Interviewer: The starting design is a nanobody against a bacterial deoxyuridine 5'-triphosphate nucleotidohydrolase, with residues numbered sequentially along each chain rather than by an antibody scheme.

The target sequence is: MKIKVKKLSPDAILPEYHSEGAAGADIYCCLEKDIELKPNEIVIIPTGLAVEIPEGYELQIRPRSGLASKGIILPNSPGTIDSDYRGEIKVIVMNLSGSNFVIKKHDRIAQMVLSKFEKIEFIEVDELSPTRRGEGGFGSTGVKRKF

The starting nanobody is: QVQLVESGGGLVQAGGSLRLSCAVSGRTSSLGPVGWFRQAPGKEREFVAGINWRGGTTYVADSAKGRFTISRDNAKNSVYLQMDSLKPEDTALYYCAATNIINPPDPSLPDRYQYWGQGTQVTVSS

This is the structural model for those sequences.
């Protein structure tokens, strides 16, 4: 699918898919300087990009597994970018690693996934149909494989 | 690209007042705190006051408490430092600074700030 993108800075880099099977396109930082992020600090990373998403779709901002395994997270993941948003795409990053982490200019800091969604029309009822799970949640069917 | 331009410095007698302005421009939606620092000749930069860009929480150094007030005008993208009861020891080059870090544990540290203005001179005569 084609998505219109506007560079808000000449230094911005368009998102890129880095393999044929990639579900997400990597998002680059658009920083003037490297930022040292101490443990527990939160930073808002500009991308220098704005997009036009078709109605019925969202753009999800998701972490990259390599960064997540180092304790570098996106606190609002998956972030949703609505189809009527025309502002700069920003990535919120938090350092939970316990060590300083440097975010460099043009680092691949996140990935984006285009996703279709359905709007809900809620129908209020007094009772719901029963299921085996019922009101169970949070691993109510177990976390280990059952034999 | 965030740019910071200070103004409002000058020569004032002890006990007088000055209002410094910091015009903030460019891609400002990613900012955390904006702070005022000062540097006298031969000394290191010293935190004066700061204000969160997003919520307006203020921080004032002990040396400035009760005399200096920091405020923000959202419509003008400006941060102001009202300096009252000025003393000769307030003489310094005053810098405006900003950061993309939204929750720095210590907003008084200059190394947390990525964007700096050129400075405006304040001179307090006795």
């Amino acid at each position: 699918m084609k998505i219109k993108v506007k560079k808000l800075s000449p230094d911005a880099i368009l998102p890129e898919y880095h393999s044929e099977g990639a579900a997400g396109a990597d998002i680059y930082c658009c920083l003037e300087k490297d930022i040292e992020l101490k443990p527990n600090e939160i930073v808002i990373i500009p991308t220098g990009l704005a997009v036009e998403i078709p109605e019925g779709y969202e753009l999800q901002i998701r972490p990259r597994s390599g960064l997540a395994s180092k304790g570098i997270i996106l606190p609002n993941s998956p972030g949703t970018i609505d189809s009527d948003y025309r502002g700069e795409i920003k990535v919120i990053v938090m350092n939970l690693s316990g060590s300083n982490f440097v975010i460099k200019k043009h680092d691949r800091i996140a990935q984006m996934v285009l996703s279709k969604f359905e709007k809900i029309e809620f129908i209020e009822v007094d009772e719901l149909s029963p299921t085996r799970r019922g009101e169970g949640g949070f691993g109510s069917t177990g976390v280990k494989r059952k034999f | 690209q965030v740019q910071l331009v200070e103004s409002g410095g000058g020569l004032v007698q002890a006990g007088g007042s000055l209002r410094l302005s910091c015009a903030v421009s460019g891609r400002t939606s990613s900012l955390g705190p904006v702070g005022w620092f000062r540097q006298a000749p031969g000394k290191e930069r010293e935190f004066v006051a700061g204000i969160n860009w997003r919520g307006g929480t203020t921080y004032v150094a002990d040396s400035a408490k009760g005399r200096f007030t920091i405020s923000r005008d959202n419509a003008k993208n400006s941060v102001y430092l009202q300096m009252d009861s000025l003393k000769p020891e307030d003489t310094a080059l005053y810098y405006c600074a900003a950061t993309n870090i939204i929750n720095p544990p210590d907003p008084s540290l200059p190394d947390r700030y990525q964007y700096w203005g050129q400075g405006t001179q304040v001179t307090v005569s006795s």

How does it sit?

Designer: Mostly through CDR3, whose Asn100 to Asn103 run along the target's Asn40 to Ile44, mixing backbone hydrogen bonds with side-chain packing. The binder's Arg112 and CDR1's Arg27 reach target glutamates, while its N-terminus meets target Glu32. All structures and outcomes here are computed, and none is measured. Each variant is compared with the incumbent, the best design so far.

Interviewer: Take Arg112Lys. The binder's arginine forms salt bridges with target Glu36 and Glu41, bonds to the Glu36 backbone and lies against the like-charged Lys38.

Designer: It is predicted to destabilize the complex, and no reliable binding arrangement emerges. Lysine keeps the charge, so arginine's reach and branched hydrogen-bonding group may matter.

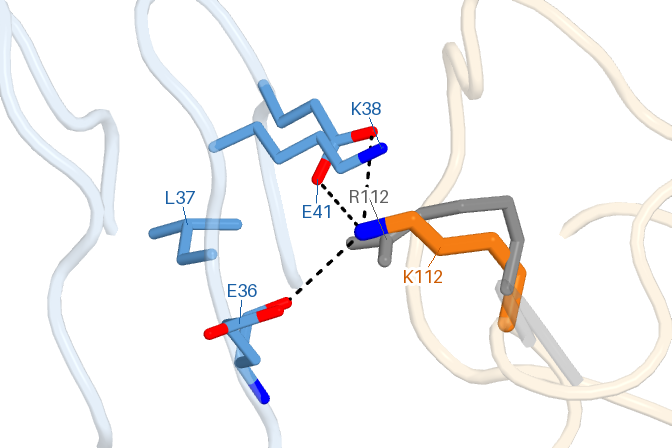
Arg112Lys is shown near target Glu36, Lys38 and Glu41, with the old side chain gray, the new one orange and target residues blue. Here and below, any dashes link polar atoms that lie close in one sampled model; the text goes by what most predictions agree on, which may be fewer bonds.

Interviewer: What about Ile102Leu? The isoleucine rests against target Ile42 and Ile44 and shares a backbone hydrogen bond with Ile42.

Designer: It scores below the incumbent, with its placement uncertain. Isoleucine branches close to the backbone, which may suit an extended segment paired with a target strand.

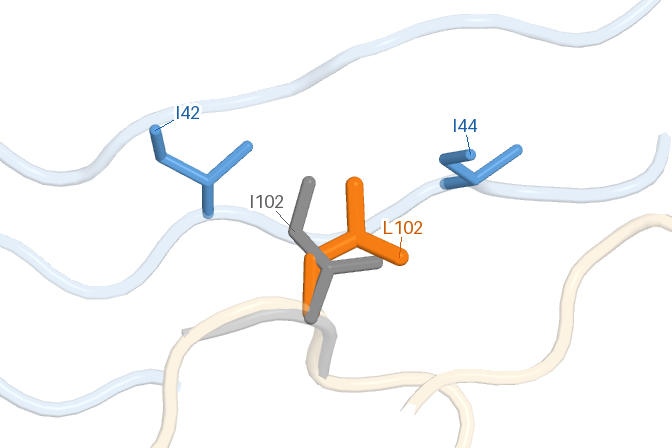
Ile102Leu appears beside target Ile42 and Ile44.

Interviewer: In CDR1, Ser30Gly removes a side chain touching target Ile44.

Designer: That is predicted to be harmless. Glycine only grazes Ile44, and the binder's Arg112 loses its Glu36 salt bridge, so neither contact seems essential.

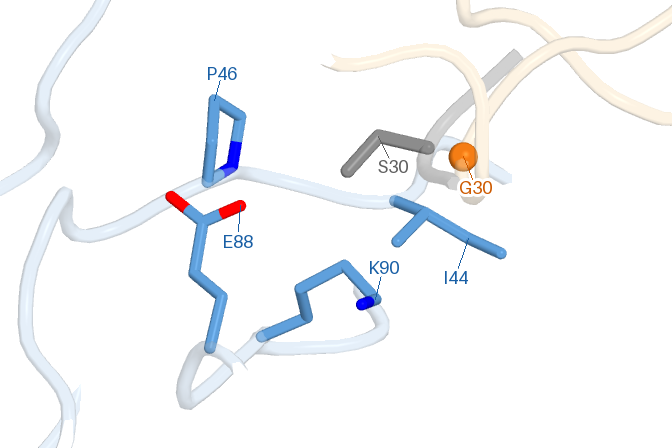
Ser30Gly is drawn with target Ile44, Pro46, Glu88 and Lys90.

Interviewer: And Arg27Pro with Arg112Gly? Arg27 bonds to the target's Cys30 backbone and pairs with Glu88, while Arg112 engages Glu36 and Glu41.

Designer: The pair is predicted to be damaging, and the model cannot place the binder dependably. Losing positive charges that face glutamates could explain it, as could altered loop shapes, but the replacements cannot be separated.

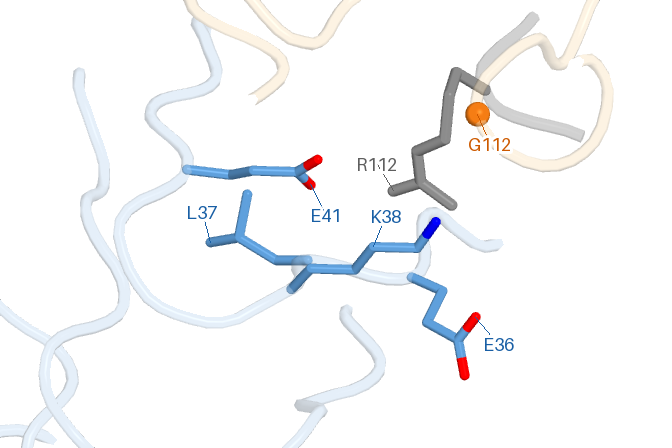
Arg112Gly is shown near target Glu36, Lys38 and Glu41.

Interviewer: What does Arg27Ser do alone, at that same contact with target Cys30 and Glu88?

Designer: It scores level with the incumbent. Serine hydrogen-bonds to Glu88, which suggests that a neutral polar contact can substitute for the salt bridge. The starting design stays.

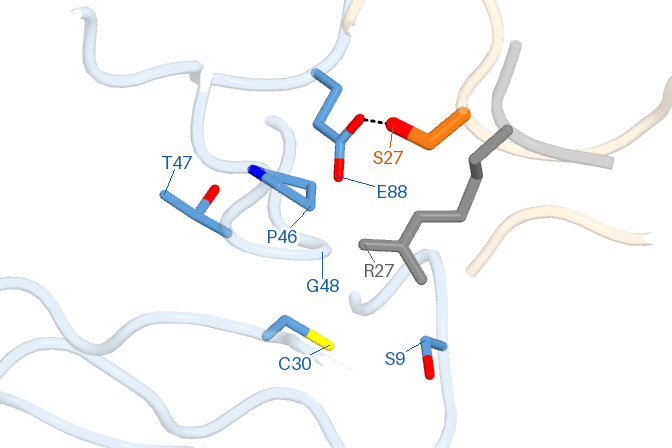
Arg27Ser appears with target residues including Cys30, Pro46 and Glu88.

Interviewer: Pro104Ile replaces a CDR3 proline that just brushes target Glu41.

Designer: It is predicted to be tolerated, without gain. Isoleucine finds no lasting partner, and the binder's Pro105 loses contact with Glu41. This position seems peripheral.

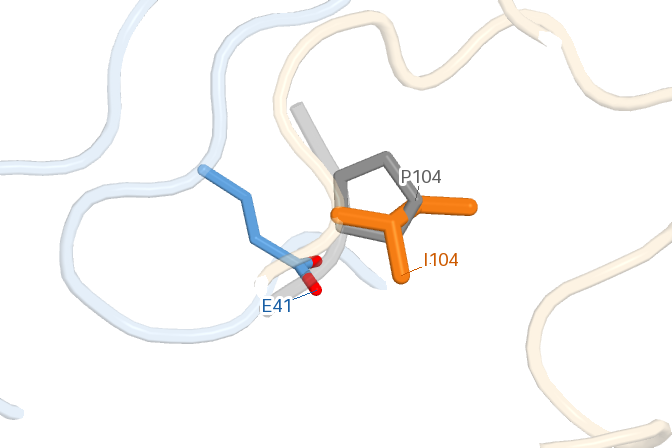
Pro104Ile is drawn beside target Glu41.

Interviewer: How about Asn100Tyr? The asparagine touches target Ile35 and makes a backbone hydrogen bond with Ile44.

Designer: The modelled interface improves greatly, and this variant becomes the incumbent. Tyrosine keeps both contacts and also reaches target Leu31 and Pro46. Its ring probably covers a hydrophobic patch that the small, polar asparagine leaves exposed.

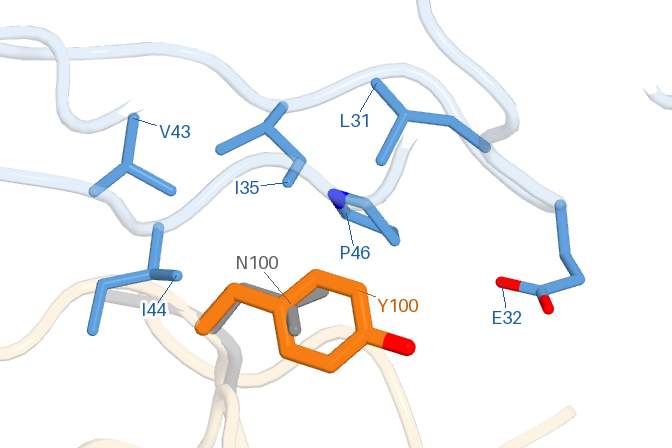
Asn100Tyr is shown among target Leu31, Ile35, Ile44 and Pro46.

Interviewer: Consider Tyr100Asp with Tyr115His. Tyr100 covers that patch, and the binder's Tyr115 leans against target Glu32.

Designer: Together they are predicted to be harmful. Aspartate retains only Ile35, and histidine has no persistent contact. The binder's Ile102 gains target Val43, but Ile101 and Gln114 lose Ile35, and Arg112 loses its Glu36 salt bridge. A charge on a hydrophobic patch is a plausible cause, though either replacement could contribute.

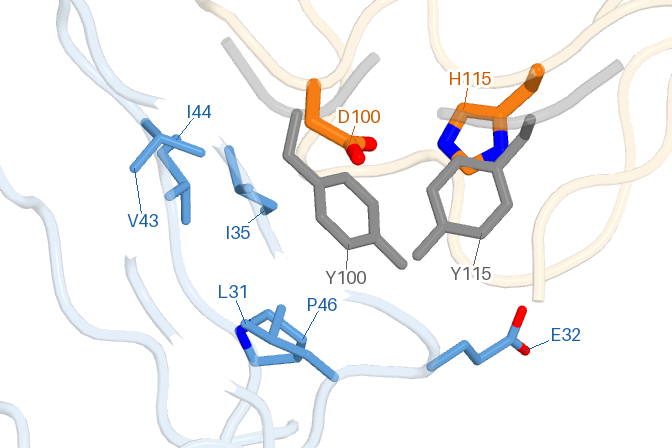
Tyr100Asp and Tyr115His appear with target residues including Leu31, Glu32 and Ile35.

Interviewer: And Tyr100Thr by itself, where the ring meets target Leu31, Ile35 and Pro46?

Designer: It scores far below the incumbent. Threonine merely skims target Ile35 and Ile42 to Ile44. The binder's Ile101 also loses Ile35, and Arg112 its Glu36 salt bridge. Threonine is probably too short to span the patch or steady the neighboring loop.

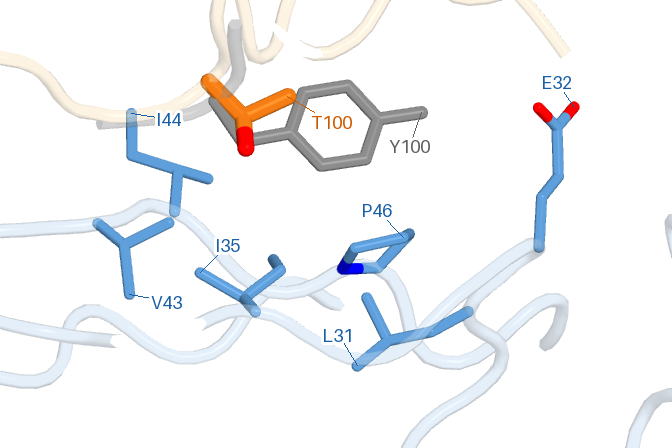
Tyr100Thr is drawn among target Leu31, Ile35, Val43 and Pro46.

Interviewer: What happens to Ile102Leu with Tyr100 present? The isoleucine still meets target Ile42 and Ile44.

Designer: The modelled interface deteriorates. Leucine makes the same contacts, although the binder's Tyr100 loses its backbone bond to Ile44. A subtle difference in fit is possible, but the contacts offer no firm explanation.

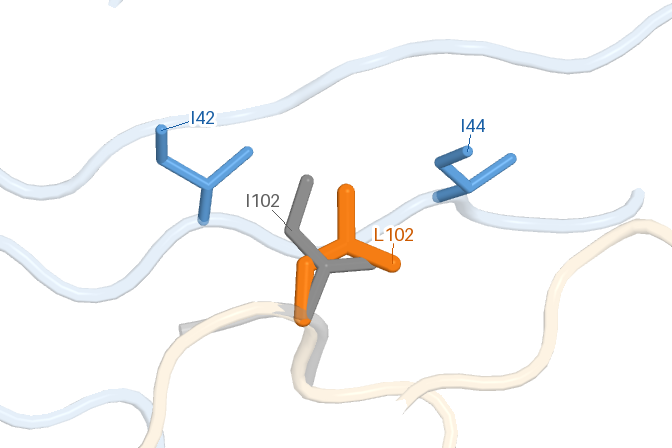
Ile102Leu is shown against target Ile42 and Ile44.

Interviewer: Ser29Asp changes a CDR1 serine that, in the incumbent, hydrogen-bonds to target Lys90.

Designer: The predicted effect is neutral, so the serine stays. Aspartate forms a salt bridge with Lys90, perhaps gaining little because charged groups already interact well with water.

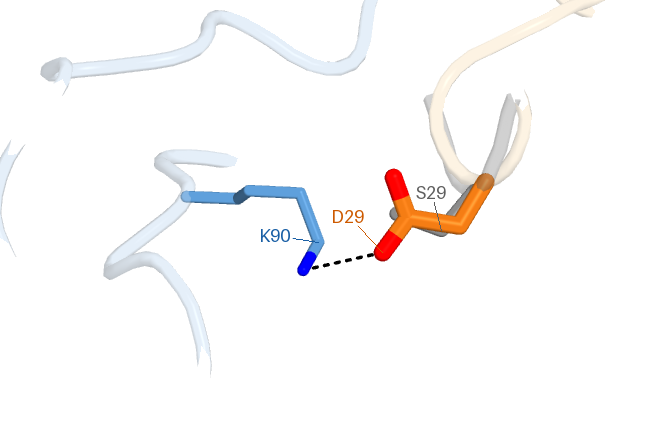
Ser29Asp appears beside target Lys90.

Interviewer: What of Tyr100Val with Asn103Asp? Tyr100 spans the hydrophobic patch, while Asn103 bonds to the backbone of target Asn40 and Ile42 and touches Glu41 and Ile42.

Designer: They are predicted to destabilize the complex severely. Valine reaches only target Ile35 and Val43, and aspartate disengages. The binder's Ile101 and Gln114 lose Ile35, and Arg27 loses Cys30. Valine lacks the ring's reach, while aspartate cannot donate side-chain hydrogen bonds and may repel Glu41. Both could matter.

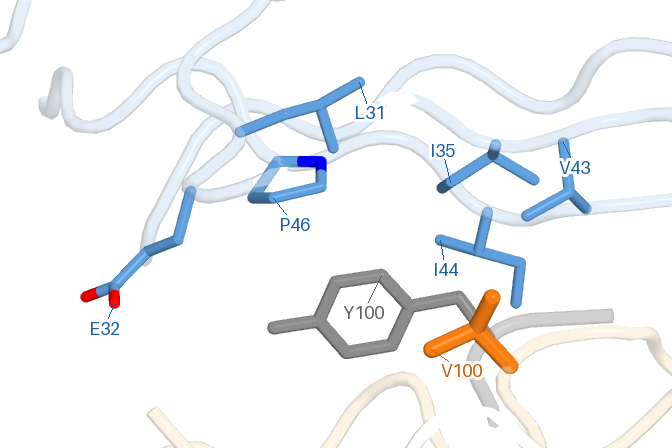
Tyr100Val is drawn with target Leu31, Ile35, Val43 and Pro46.

Interviewer: Take Arg27Phe with Ile102Tyr. Arg27 now touches target Pro46 as well as Cys30 and Glu88, and Ile102 sits against Ile42 and Ile44.

Designer: This variant is predicted to be very damaging. Phenylalanine contacts target Leu8, Pro46, Gly48 and Glu88 without arginine's polar bonds. Tyrosine preserves the contacts at 102, but the binder's Asn103 loses Asn40 and Glu41. The bulkier ring may displace its neighbor, though neither replacement is isolated.

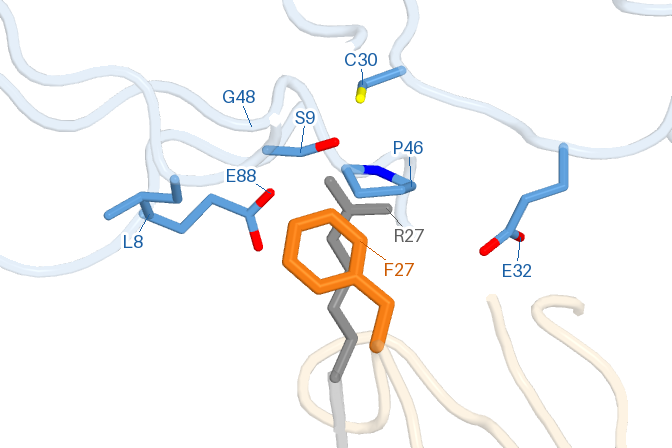
Arg27Phe is shown near target Leu8, Pro46, Gly48 and Glu88.

Interviewer: How do Pro105Lys and Tyr115Trp fare? The proline rests against target Glu41, and the tyrosine against Glu32.

Designer: They are predicted to be advantageous, and both join Tyr100 in the new incumbent. Lys105 hydrogen-bonds to Glu41 through its backbone, whose amide hydrogen proline lacks. Trp115 keeps the Glu32 packing and adds a hydrogen bond, presumably through its ring nitrogen. Either could drive the gain, which comes despite Tyr100 losing its backbone bond to target Ile44.

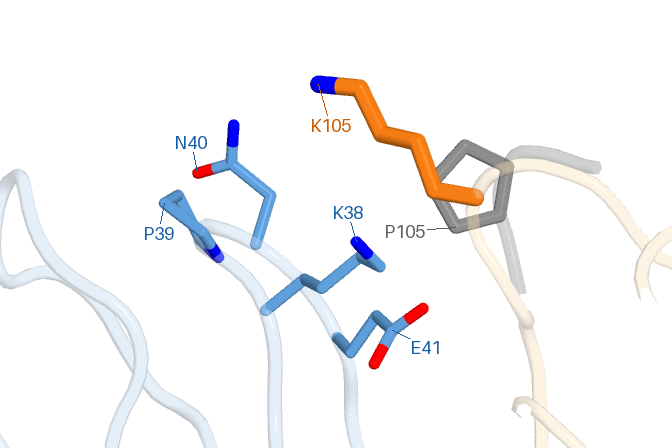
Pro105Lys appears with target Lys38, Pro39, Asn40 and Glu41.

Interviewer: Ile101Tyr replaces a CDR3 side chain lying against target Ile35 and Glu41.

Designer: It is predicted to be very harmful, and no trustworthy docked arrangement remains. The space there may be too tight for an aromatic ring.

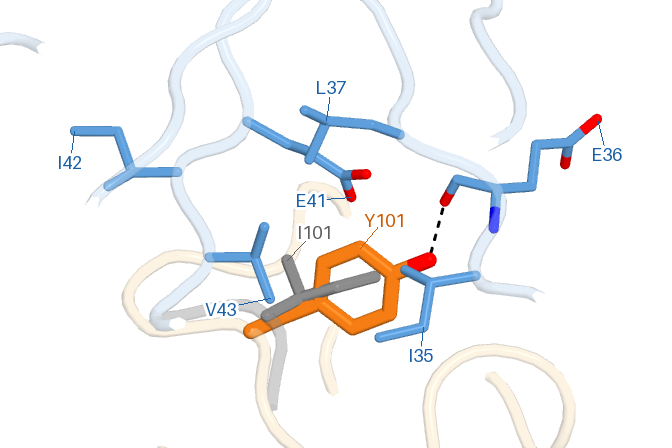
Ile101Tyr is drawn among target Ile35, Leu37, Glu41 and Val43.

Interviewer: And Arg27Ile with Ile101Trp? Arg27 engages target Cys30, Pro46 and Glu88, and Ile101 meets Ile35 and Glu41.

Designer: The modelled interface deteriorates sharply. Ile27 makes no stable contact. Trp101 keeps both partners and hydrogen-bonds to Glu41, which the binder's Lys105 also leans against. However, the binder's Gln1 loses its Glu32 packing, Arg112 its Glu36 salt bridge and Gln114 its backbone bond to target Lys33. Crowding at 101 would fit the tyrosine result, but Ile27 may share the cost.

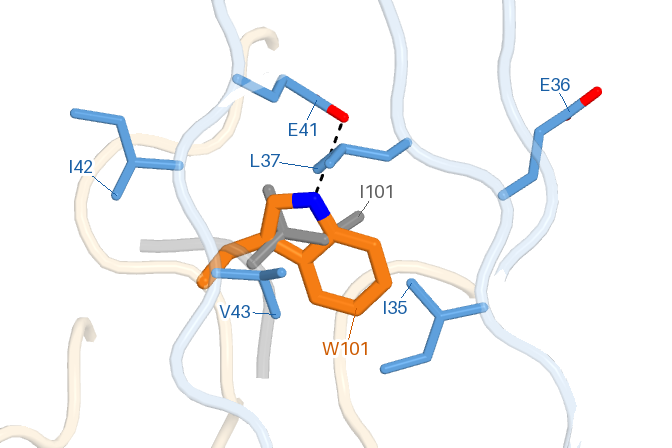
Ile101Trp is shown among target Ile35, Leu37, Glu41 and Val43.

Interviewer: What about Pro33Leu, at a CDR1 position with no regular target contact?

Designer: It scores about the same and is not carried forward. Leucine also stays clear of the target. The binder's Asp106 gains a salt bridge with target Lys38 while Asn103 loses its Ile42 packing, apparently with little net effect.

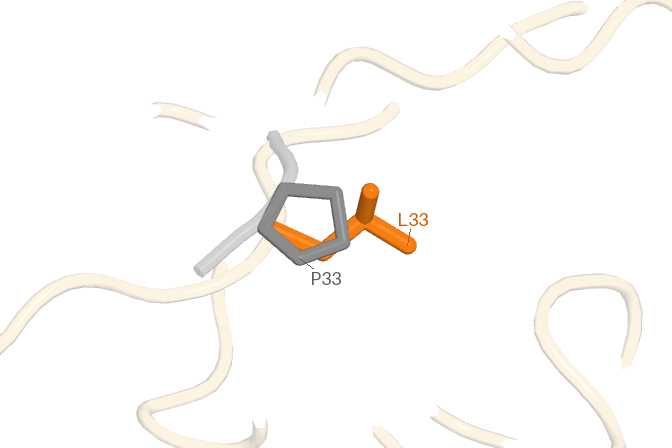
Pro33Leu appears with no target residue near enough to be drawn.

Interviewer: Consider Asn103Leu with Pro104Lys. Asn103 bonds to the backbone of target Asn40 and Ile42, and Pro104 lightly touches Glu41.

Designer: The pair scores far below the incumbent. Leucine only grazes Glu41, and lysine Ile42. The binder's Lys105 loses its Glu41 bond, Arg27 loses its Glu88 packing, and Arg54 approaches the like-charged target Lys90. Since position 104 tolerates isoleucine, I suspect the missing asparagine bonds, but lysine could also hurt.

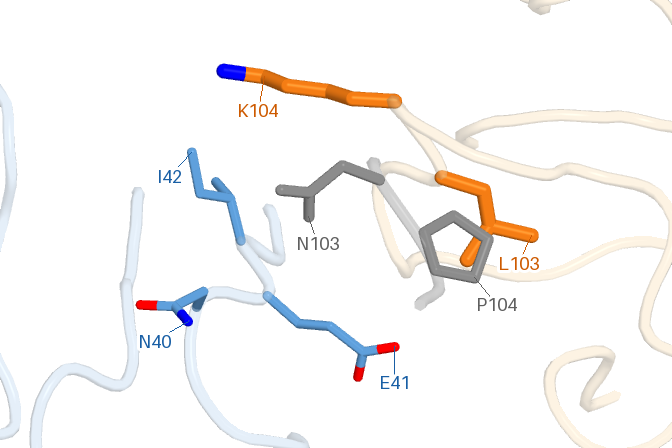
Asn103Leu and Pro104Lys are drawn with target Asn40, Glu41 and Ile42.

Interviewer: Which design comes out best overall?

Designer: The one carrying Asn100Tyr, Pro105Lys and Tyr115Trp. It scores far above the start and its interface is modelled with confidence, although real binding is unknown.

Its sequence is: QVQLVESGGGLVQAGGSLRLSCAVSGRTSSLGPVGWFRQAPGKEREFVAGINWRGGTTYVADSAKGRFTISRDNAKNSVYLQMDSLKPEDTALYYCAATYIINPKDPSLPDRYQWWGQGTQVTVSS

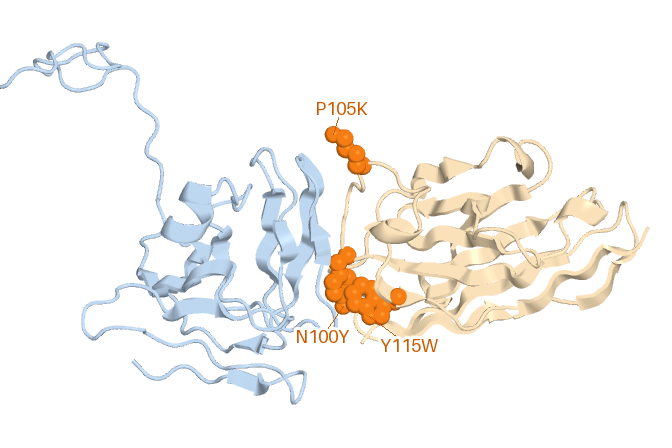
The whole final complex is shown with the target pale blue, the binder pale orange and the side chains that differ from the start as orange spheres.

Interviewer: What does this target want from a binder?

Designer: The predictions favor a CDR3 fitted closely along the target's Asn40 to Ile44. At binder position 100 they favor a large aromatic side chain, tyrosine here, covering target Leu31, Ile35 and Pro46. They prefer isoleucine at 101 and 102, and arginine at 112 facing target Glu36 and Glu41. Asparagine at 103, bonding to the target backbone, looks worth keeping, although it changes only alongside other replacements. Lys105 and Trp115 are predicted to be helpful as a pair, adding hydrogen bonds to target Glu41 and Glu32.

Binder positions 29, 30, 33 and 104 appear more forgiving, and 27 accepts a polar serine near target Glu88. The predictions argue against small side chains at 100, aromatic rings at 101, and even the conservative changes to leucine at 102 and lysine at 112. Around this target's strands, shape appears to count for more than an added salt bridge at the edge.